Interviewer: What surface of the target does this nanobody cover?

Designer: The target is a bacterial metal-binding protein, and the nanobody lies across a loop near its N-terminus and the helix that follows. The loop offers a lysine and several aromatic rings, while the helix mixes polar, acidic and hydrophobic side chains. All structures and binding outcomes here are computational predictions, and none has been measured.

Interviewer: The target sequence is: MTQPAKIYHHAYFTNQQIADLIQSQAITIGGNKNLKIYGTLKCKSGKRMKRKNRVFFKSEQDAIACGYRPCGNCMRQAYLNNNSAKTD

The starting nanobody is: QVQLQESGGGLEQPGGSLRLSCATSGVTFDADILGWYRQAPGKQRELVATFVGGSSIRYADFVEGRFTISRDNAKNTVYLQMNGLRPEDTAVYYCHALLIEPNRPPPYNYWGQGTQVTVSS

Folding the sequences together gives this model.
Amino acid sequence: MTQPAKIYHHAYFTNQQIADLIQSQAITIGGNKNLKIYGTLKCKSGKRMKRKNRVFFKSEQDAIACGYRPCGNCMRQAYLNNNSAKTD
Amino acid sequence: QVQLQESGGGLEQPGGSLRLSCATSGVTFDADILGWYRQAPGKQRELVATFVGGSSIRYADFVEGRFTISRDNAKNTVYLQMNGLRPEDTAVYYCHALLIEPNRPPPYNYWGQGTQVTVSS
Repeated sequence: MTQPAKIYHHAYFTNQQIADLIQSQAITIGGNKNLKIYGTLKCKSGKRMKRKNRVFFKSEQDAIACGYRPCGNCMRQAYLNNNSAKTD
Repeated sequence: QVQLQESGGGLEQPGGSLRLSCATSGVTFDADILGWYRQAPGKQRELVATFVGGSSIRYADFVEGRFTISRDNAKNTVYLQMNGLRPEDTAVYYCHALLIEPNRPPPYNYWGQGTQVTVSS
């Protein structure tokens, strides 16, 4: 039985707590909860995103399990693979 | 449900030592943040020491190597060993957990009742 993955909503953490979680590699993926897209932590779009929309995940697999799709800008190969699978 | 209960506070002399314990119940050992804060009279609550993301540790600068955070997962307990105590360490010390679970609604921050540490001047 699969367990649902954690979604780390930035709104529930201080900026220092998020920085510490990133440094410990407890979170490695960022996302936008409104757009349901995920990307790397170094993605420029994620860094400009408002805190209320920002989420984090431990892994890409966790983001996918929560229904998030790769960002076309900073996850280009994953984005293209995802769109190719859907059209076929 | 998550419950946190501190013990081990008391009165000490400058330079003395105390060991604080926090008994945890629920799913606290999966906590994303688990550790200790303190609050002196008239001051804001401040971080002392905490586990982050499992095994990583953050200490406040004022700790200066005098305190050590540890945990015993078999006993569901987190500890704060306090050495080299100073009068300015006088405060209520709180156990704190931040736990994100997929099916748990907010709030995700949990606090114990606090234990008083007093270091004579």

How do they fit together?

Designer: Numbering runs sequentially along each chain, without an antibody scheme. In CDR1, binder D32 forms a salt bridge with target K6 and a hydrogen bond to Y8, and binder I33 rests on target Q17. In CDR2, binder V52 meets target D20 and L21, and binder R58 pairs with that aspartate. CDR3 covers the target loop with L98, I100, P102, P106 and Y108. Each trial is compared with the parent, the best design so far.

Interviewer: The first trial is I100D, in CDR3. What happens?

Designer: Predicted binding is far weaker. Binder I100 lies against target K6 and F13, and its backbone hydrogen-bonds to K6. With aspartate, no reliable pose emerges. A nearby lysine might seem to invite an acid, but the site probably needs a hydrocarbon against the lysine's stem and the phenyl ring.

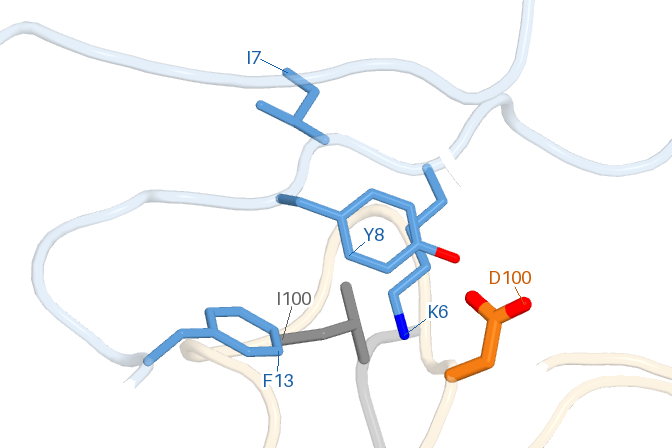
I100D near target K6, Y8 and F13, with the old side chain gray, the new one orange and target residues blue. Here and below, any dashes link polar atoms that lie close in one sampled model; only those that persist from model to model count as bonds in the text.

Interviewer: What about S56T in CDR2 with Y108F in CDR3?

Designer: The pair is predicted to be neutral, so the parent stays. Threonine settles against target S24, which the serine only grazes. Phenylalanine keeps the tyrosine's contact with target Y12, suggesting that the hydroxyl contributes little.

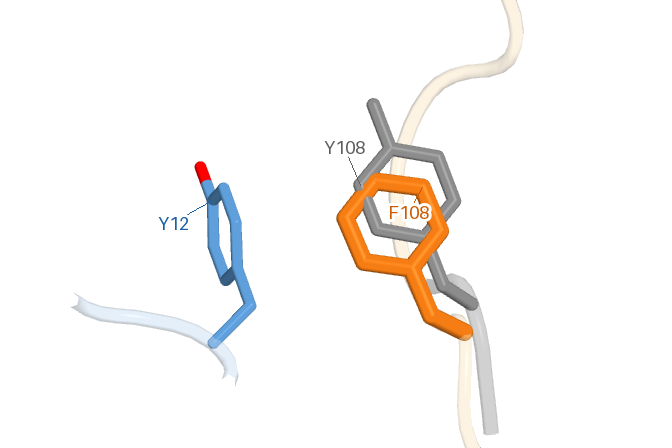
Y108F beside target Y12.

Interviewer: And D32Y with P106L?

Designer: That ranks far lower, with no dependable pose. Tyrosine removes the binder's charge partner for target K6, and leucine replaces a rigid proline resting on target Y12. Either could be responsible.

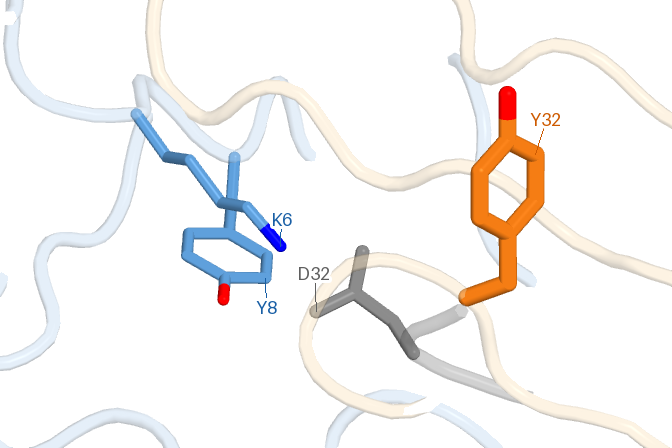
D32Y laid onto the parent's pose, near target K6 and Y8.

Interviewer: How does D32S fare alongside P102Y?

Designer: Predicted affinity is much lower, and the binder cannot be placed with confidence. Serine is small and polar but cannot form the salt bridge to target K6. Binder P102 fits against target P4 and K6, where tyrosine may be too bulky or may loosen CDR3.

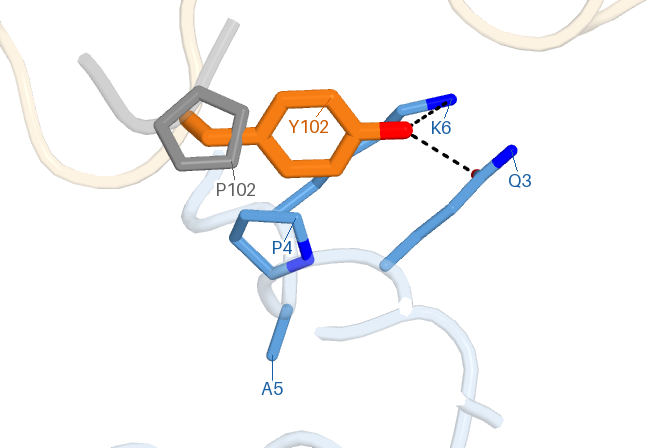
P102Y near target P4, A5 and K6.

Interviewer: Next is G53N in CDR2 with I100S.

Designer: It comes out behind in the prediction, again with an uncertain pose. Binder G53 just brushes target L21, S24 and A26, so a side chain might crowd the end of the helix. Serine at 100 gives up hydrophobic surface against target K6 and F13. The trial doesn't separate these effects.

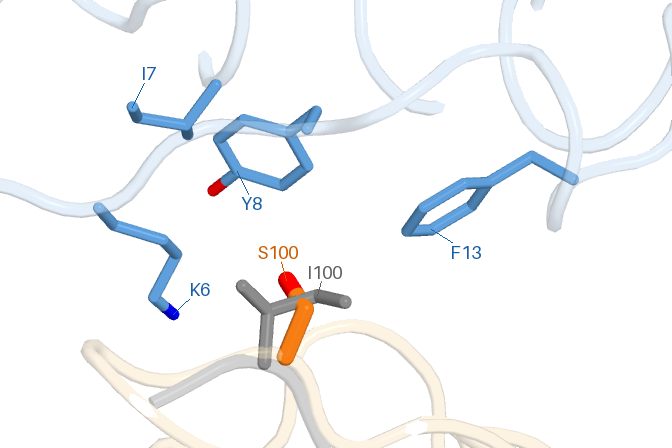
I100S near target K6, Y8 and F13.

Interviewer: What do L98P and Y108I do together?

Designer: They are predicted to be deleterious. Proline at 98 still touches target F13, but isoleucine at 108 loses the contact with target Y12, and binder P107 meets that ring instead. The missing aromatic contact may be the cost, or proline may strain the base of CDR3.

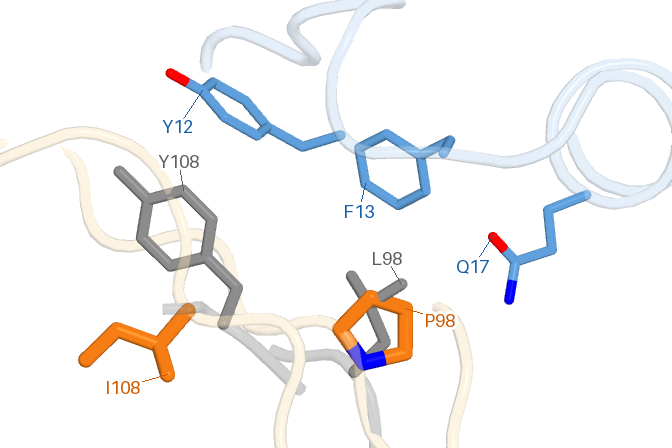
L98P and Y108I near target Y12, F13 and Q17.

Interviewer: What about I100W alone?

Designer: Predicted binding is much weaker, and no convincing pose remains. Tryptophan is hydrophobic, but its broad ring is probably too large for the space isoleucine fills between target K6 and F13.

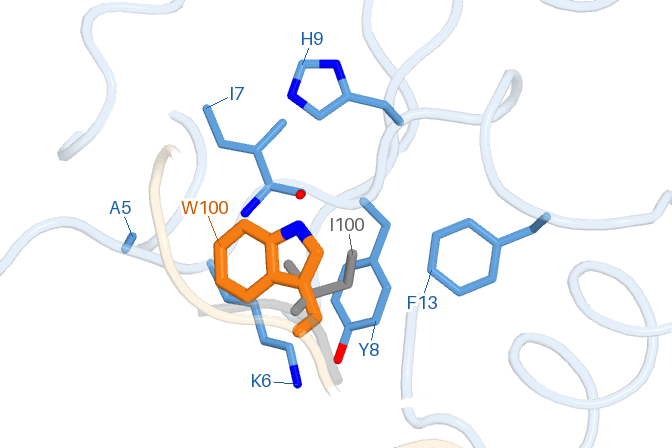
I100W near target K6, Y8 and F13.

Interviewer: Then L98E with P102D, both in CDR3?

Designer: The design falls far behind in the prediction and has no trustworthy pose. The original residues make nonpolar contacts, binder L98 with target F13 and binder P102 with target P4 and K6. Acids there would plausibly shed water with too little in return.

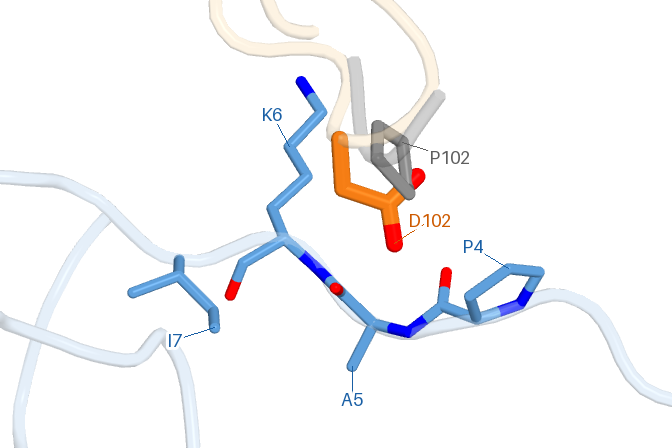
P102D laid onto the parent's pose, near target P4, A5 and K6.

Interviewer: How about D32N with R58T?

Designer: It ranks much lower, and its placement is unresolved. The mutations remove the charges that pair with target K6 and D20. Asparagine keeps aspartate's shape, and threonine is both neutral and much shorter than arginine. The salt bridges likely help position the binder, although neither is tested alone.

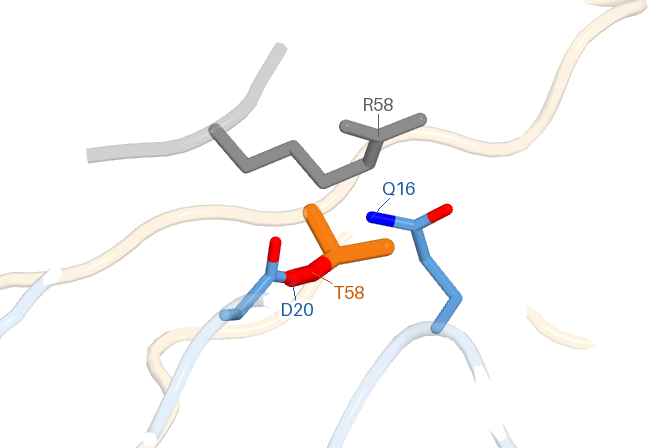
R58T near target Q16 and D20.

Interviewer: And F29L in CDR1 with N103G in CDR3?

Designer: Predicted affinity is about the same. Neither residue at binder position 29 makes lasting contact, and glycine loses only the asparagine's faint touch on target P4. Both positions seem peripheral. The starting design is still the parent.

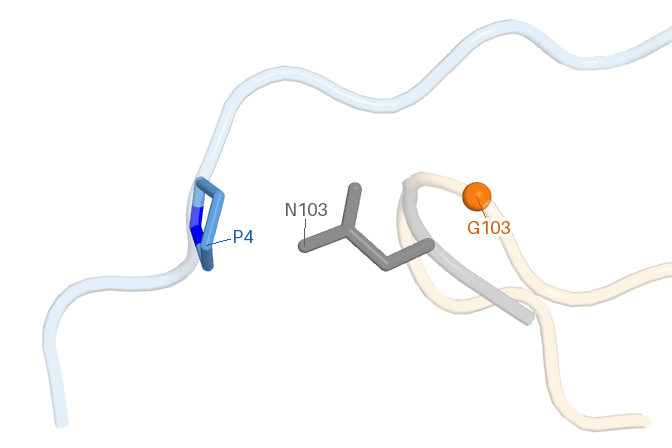
N103G near target P4.

Interviewer: What happens with S56Y?

Designer: Predicted binding is stronger, and this becomes the parent. Where serine only skims target S24, tyrosine lies across D20, Q23 and S24. Those residues share a face of the helix, and a flat ring with a polar tip can plausibly cover them. Threonine, in the earlier neutral pair, reaches only S24, so the longer reach seems to matter.

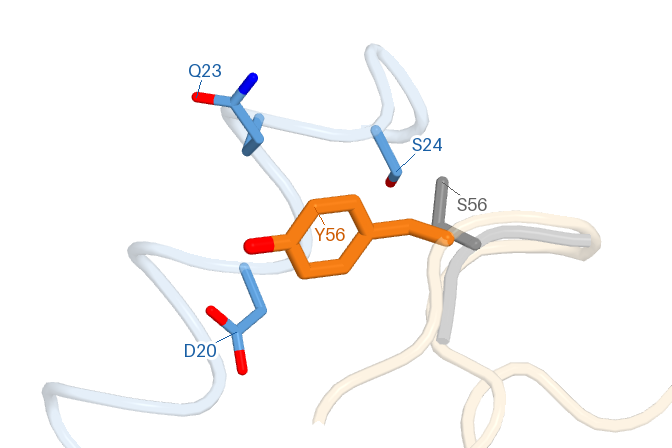
S56Y beside target D20, Q23 and S24.

Interviewer: How does I100W do on this parent?

Designer: It ranks far lower. This time there is a pose to inspect: isoleucine contacts target K6, Y8 and F13, whereas tryptophan keeps only K6. Binder P102 also loses its contacts with target A5 and K6. That suggests the large ring fails to fit and displaces the neighboring part of CDR3.

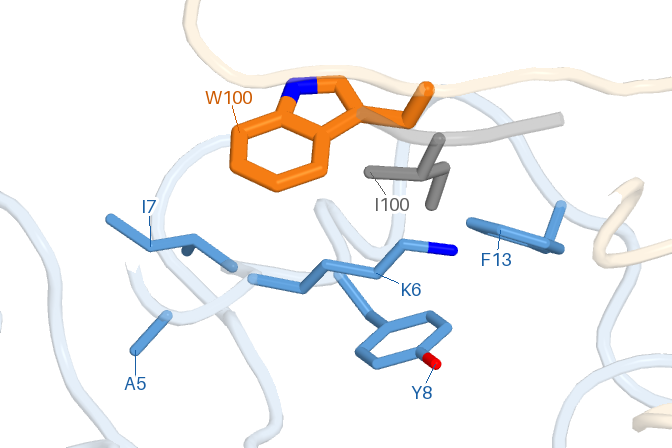
I100W on the Y56 parent, near target K6, Y8 and F13.

Interviewer: What about I100V with E101I?

Designer: The pair comes out ahead in the prediction and is carried forward. Valine, branched and nonpolar like isoleucine, keeps the contacts with target K6, Y8 and F13. Position 101 has no persistent contact before or after. Further along CDR3, binder P105 now meets target H9, and binder P107 takes over from Y108 against target Y12. The loop appears to settle differently, but neither mutation can be credited alone.

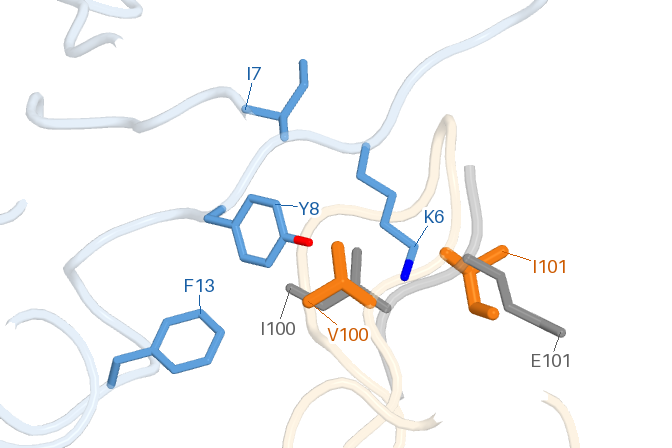
I100V and E101I near target K6, Y8 and F13.

Interviewer: Next, P105E with N109H?

Designer: Predicted affinity is higher, making this the new parent. Glutamate at 105 keeps the proline's contact with target H9, adds Y12 and forms a salt bridge with target K33. Its stem can lie along the rings while its charge reaches the lysine. Position 109 stays clear of the target either way, so glutamate is the likelier contributor, though it isn't isolated.

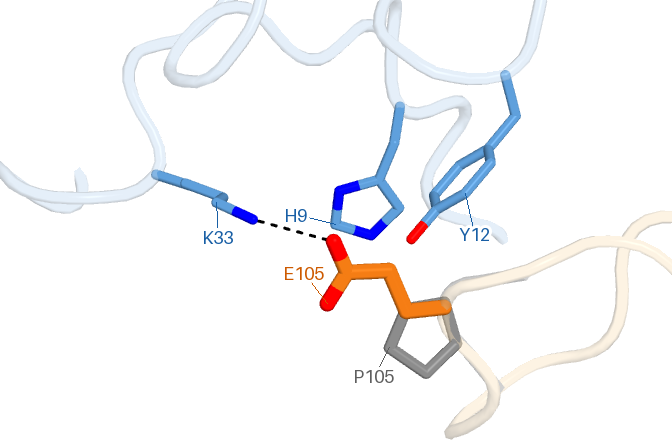
P105E beside target H9, Y12 and K33.

Interviewer: And E105N with P107L?

Designer: Predicted binding is weaker. The shorter, neutral asparagine loses target H9 and K33 and only grazes Y12. Leucine at 107 keeps target Y12 and adds F13, yet the pair still trails. This fits a need for length and charge at 105, though removing a proline may also loosen the loop.

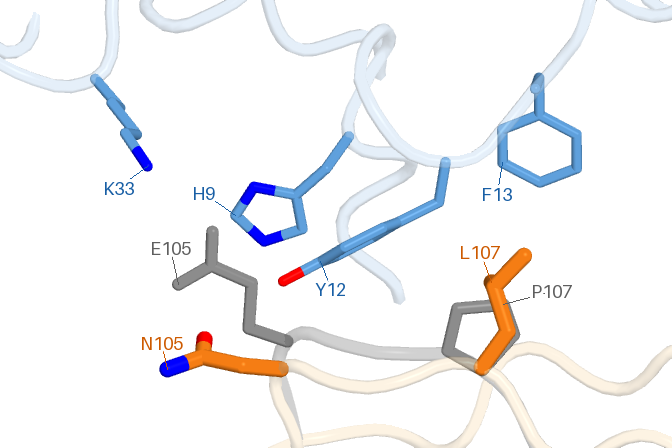
E105N and P107L near target H9, Y12, F13 and K33.

Interviewer: What about I33P with V100I?

Designer: They are predicted to be strongly deleterious, leaving no credible pose. In the parent, binder I33 rests on target F13 and Q17, and binder V100 on target K6 and Y8. Isoleucine fits at 100 in earlier parents, so I suspect the proline, which could distort CDR1 right beside D32. That remains an inference.

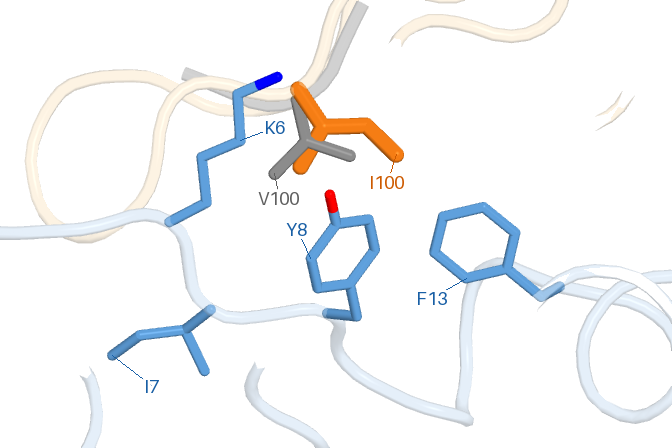
V100I laid onto the parent's pose, near target K6, Y8 and F13.

Interviewer: Which design is best overall?

Designer: The one carrying S56Y, I100V, E101I, P105E and N109H. It ranks far higher than the start, and its interface is confidently predicted. Its sequence is: QVQLQESGGGLEQPGGSLRLSCATSGVTFDADILGWYRQAPGKQRELVATFVGGSYIRYADFVEGRFTISRDNAKNTVYLQMNGLRPEDTAVYYCHALLVIPNREPPYHYWGQGTQVTVSS

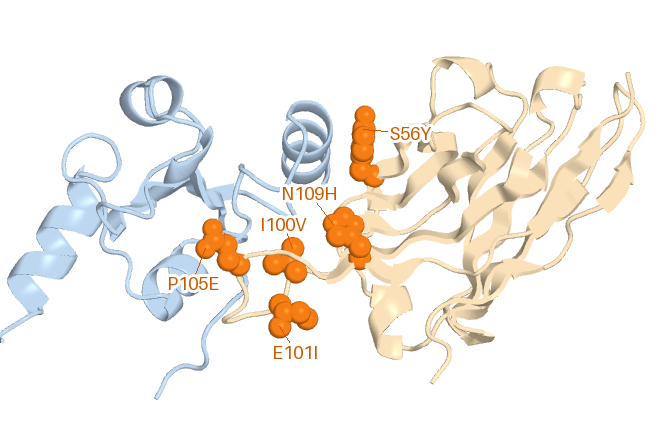
The final complex, with the target pale blue, the binder pale orange and side chains that differ from the start as orange spheres.

Interviewer: So what does this target want from a binder?

Designer: The predictions favor a nonpolar center with complementary charges around it. In the center, binder position 100 suits valine or isoleucine against target K6 and Y8, while binder I33 and L98 cover target F13. Binder prolines at 102, 106 and 107 fit against target P4 and Y12. Along the helix, binder V52 covers target D20 and L21, and a tyrosine at 56 extends coverage to Q23 and S24. The favored charge pairs are binder D32 with target K6, binder R58 with target D20, and binder E105 with target K33.

The clearest things to avoid are aspartate or tryptophan at 100. The predictions also disfavor removing those charges, adding acids at 98 and 102, and introducing proline at 33 or 98, though that evidence comes from paired mutations.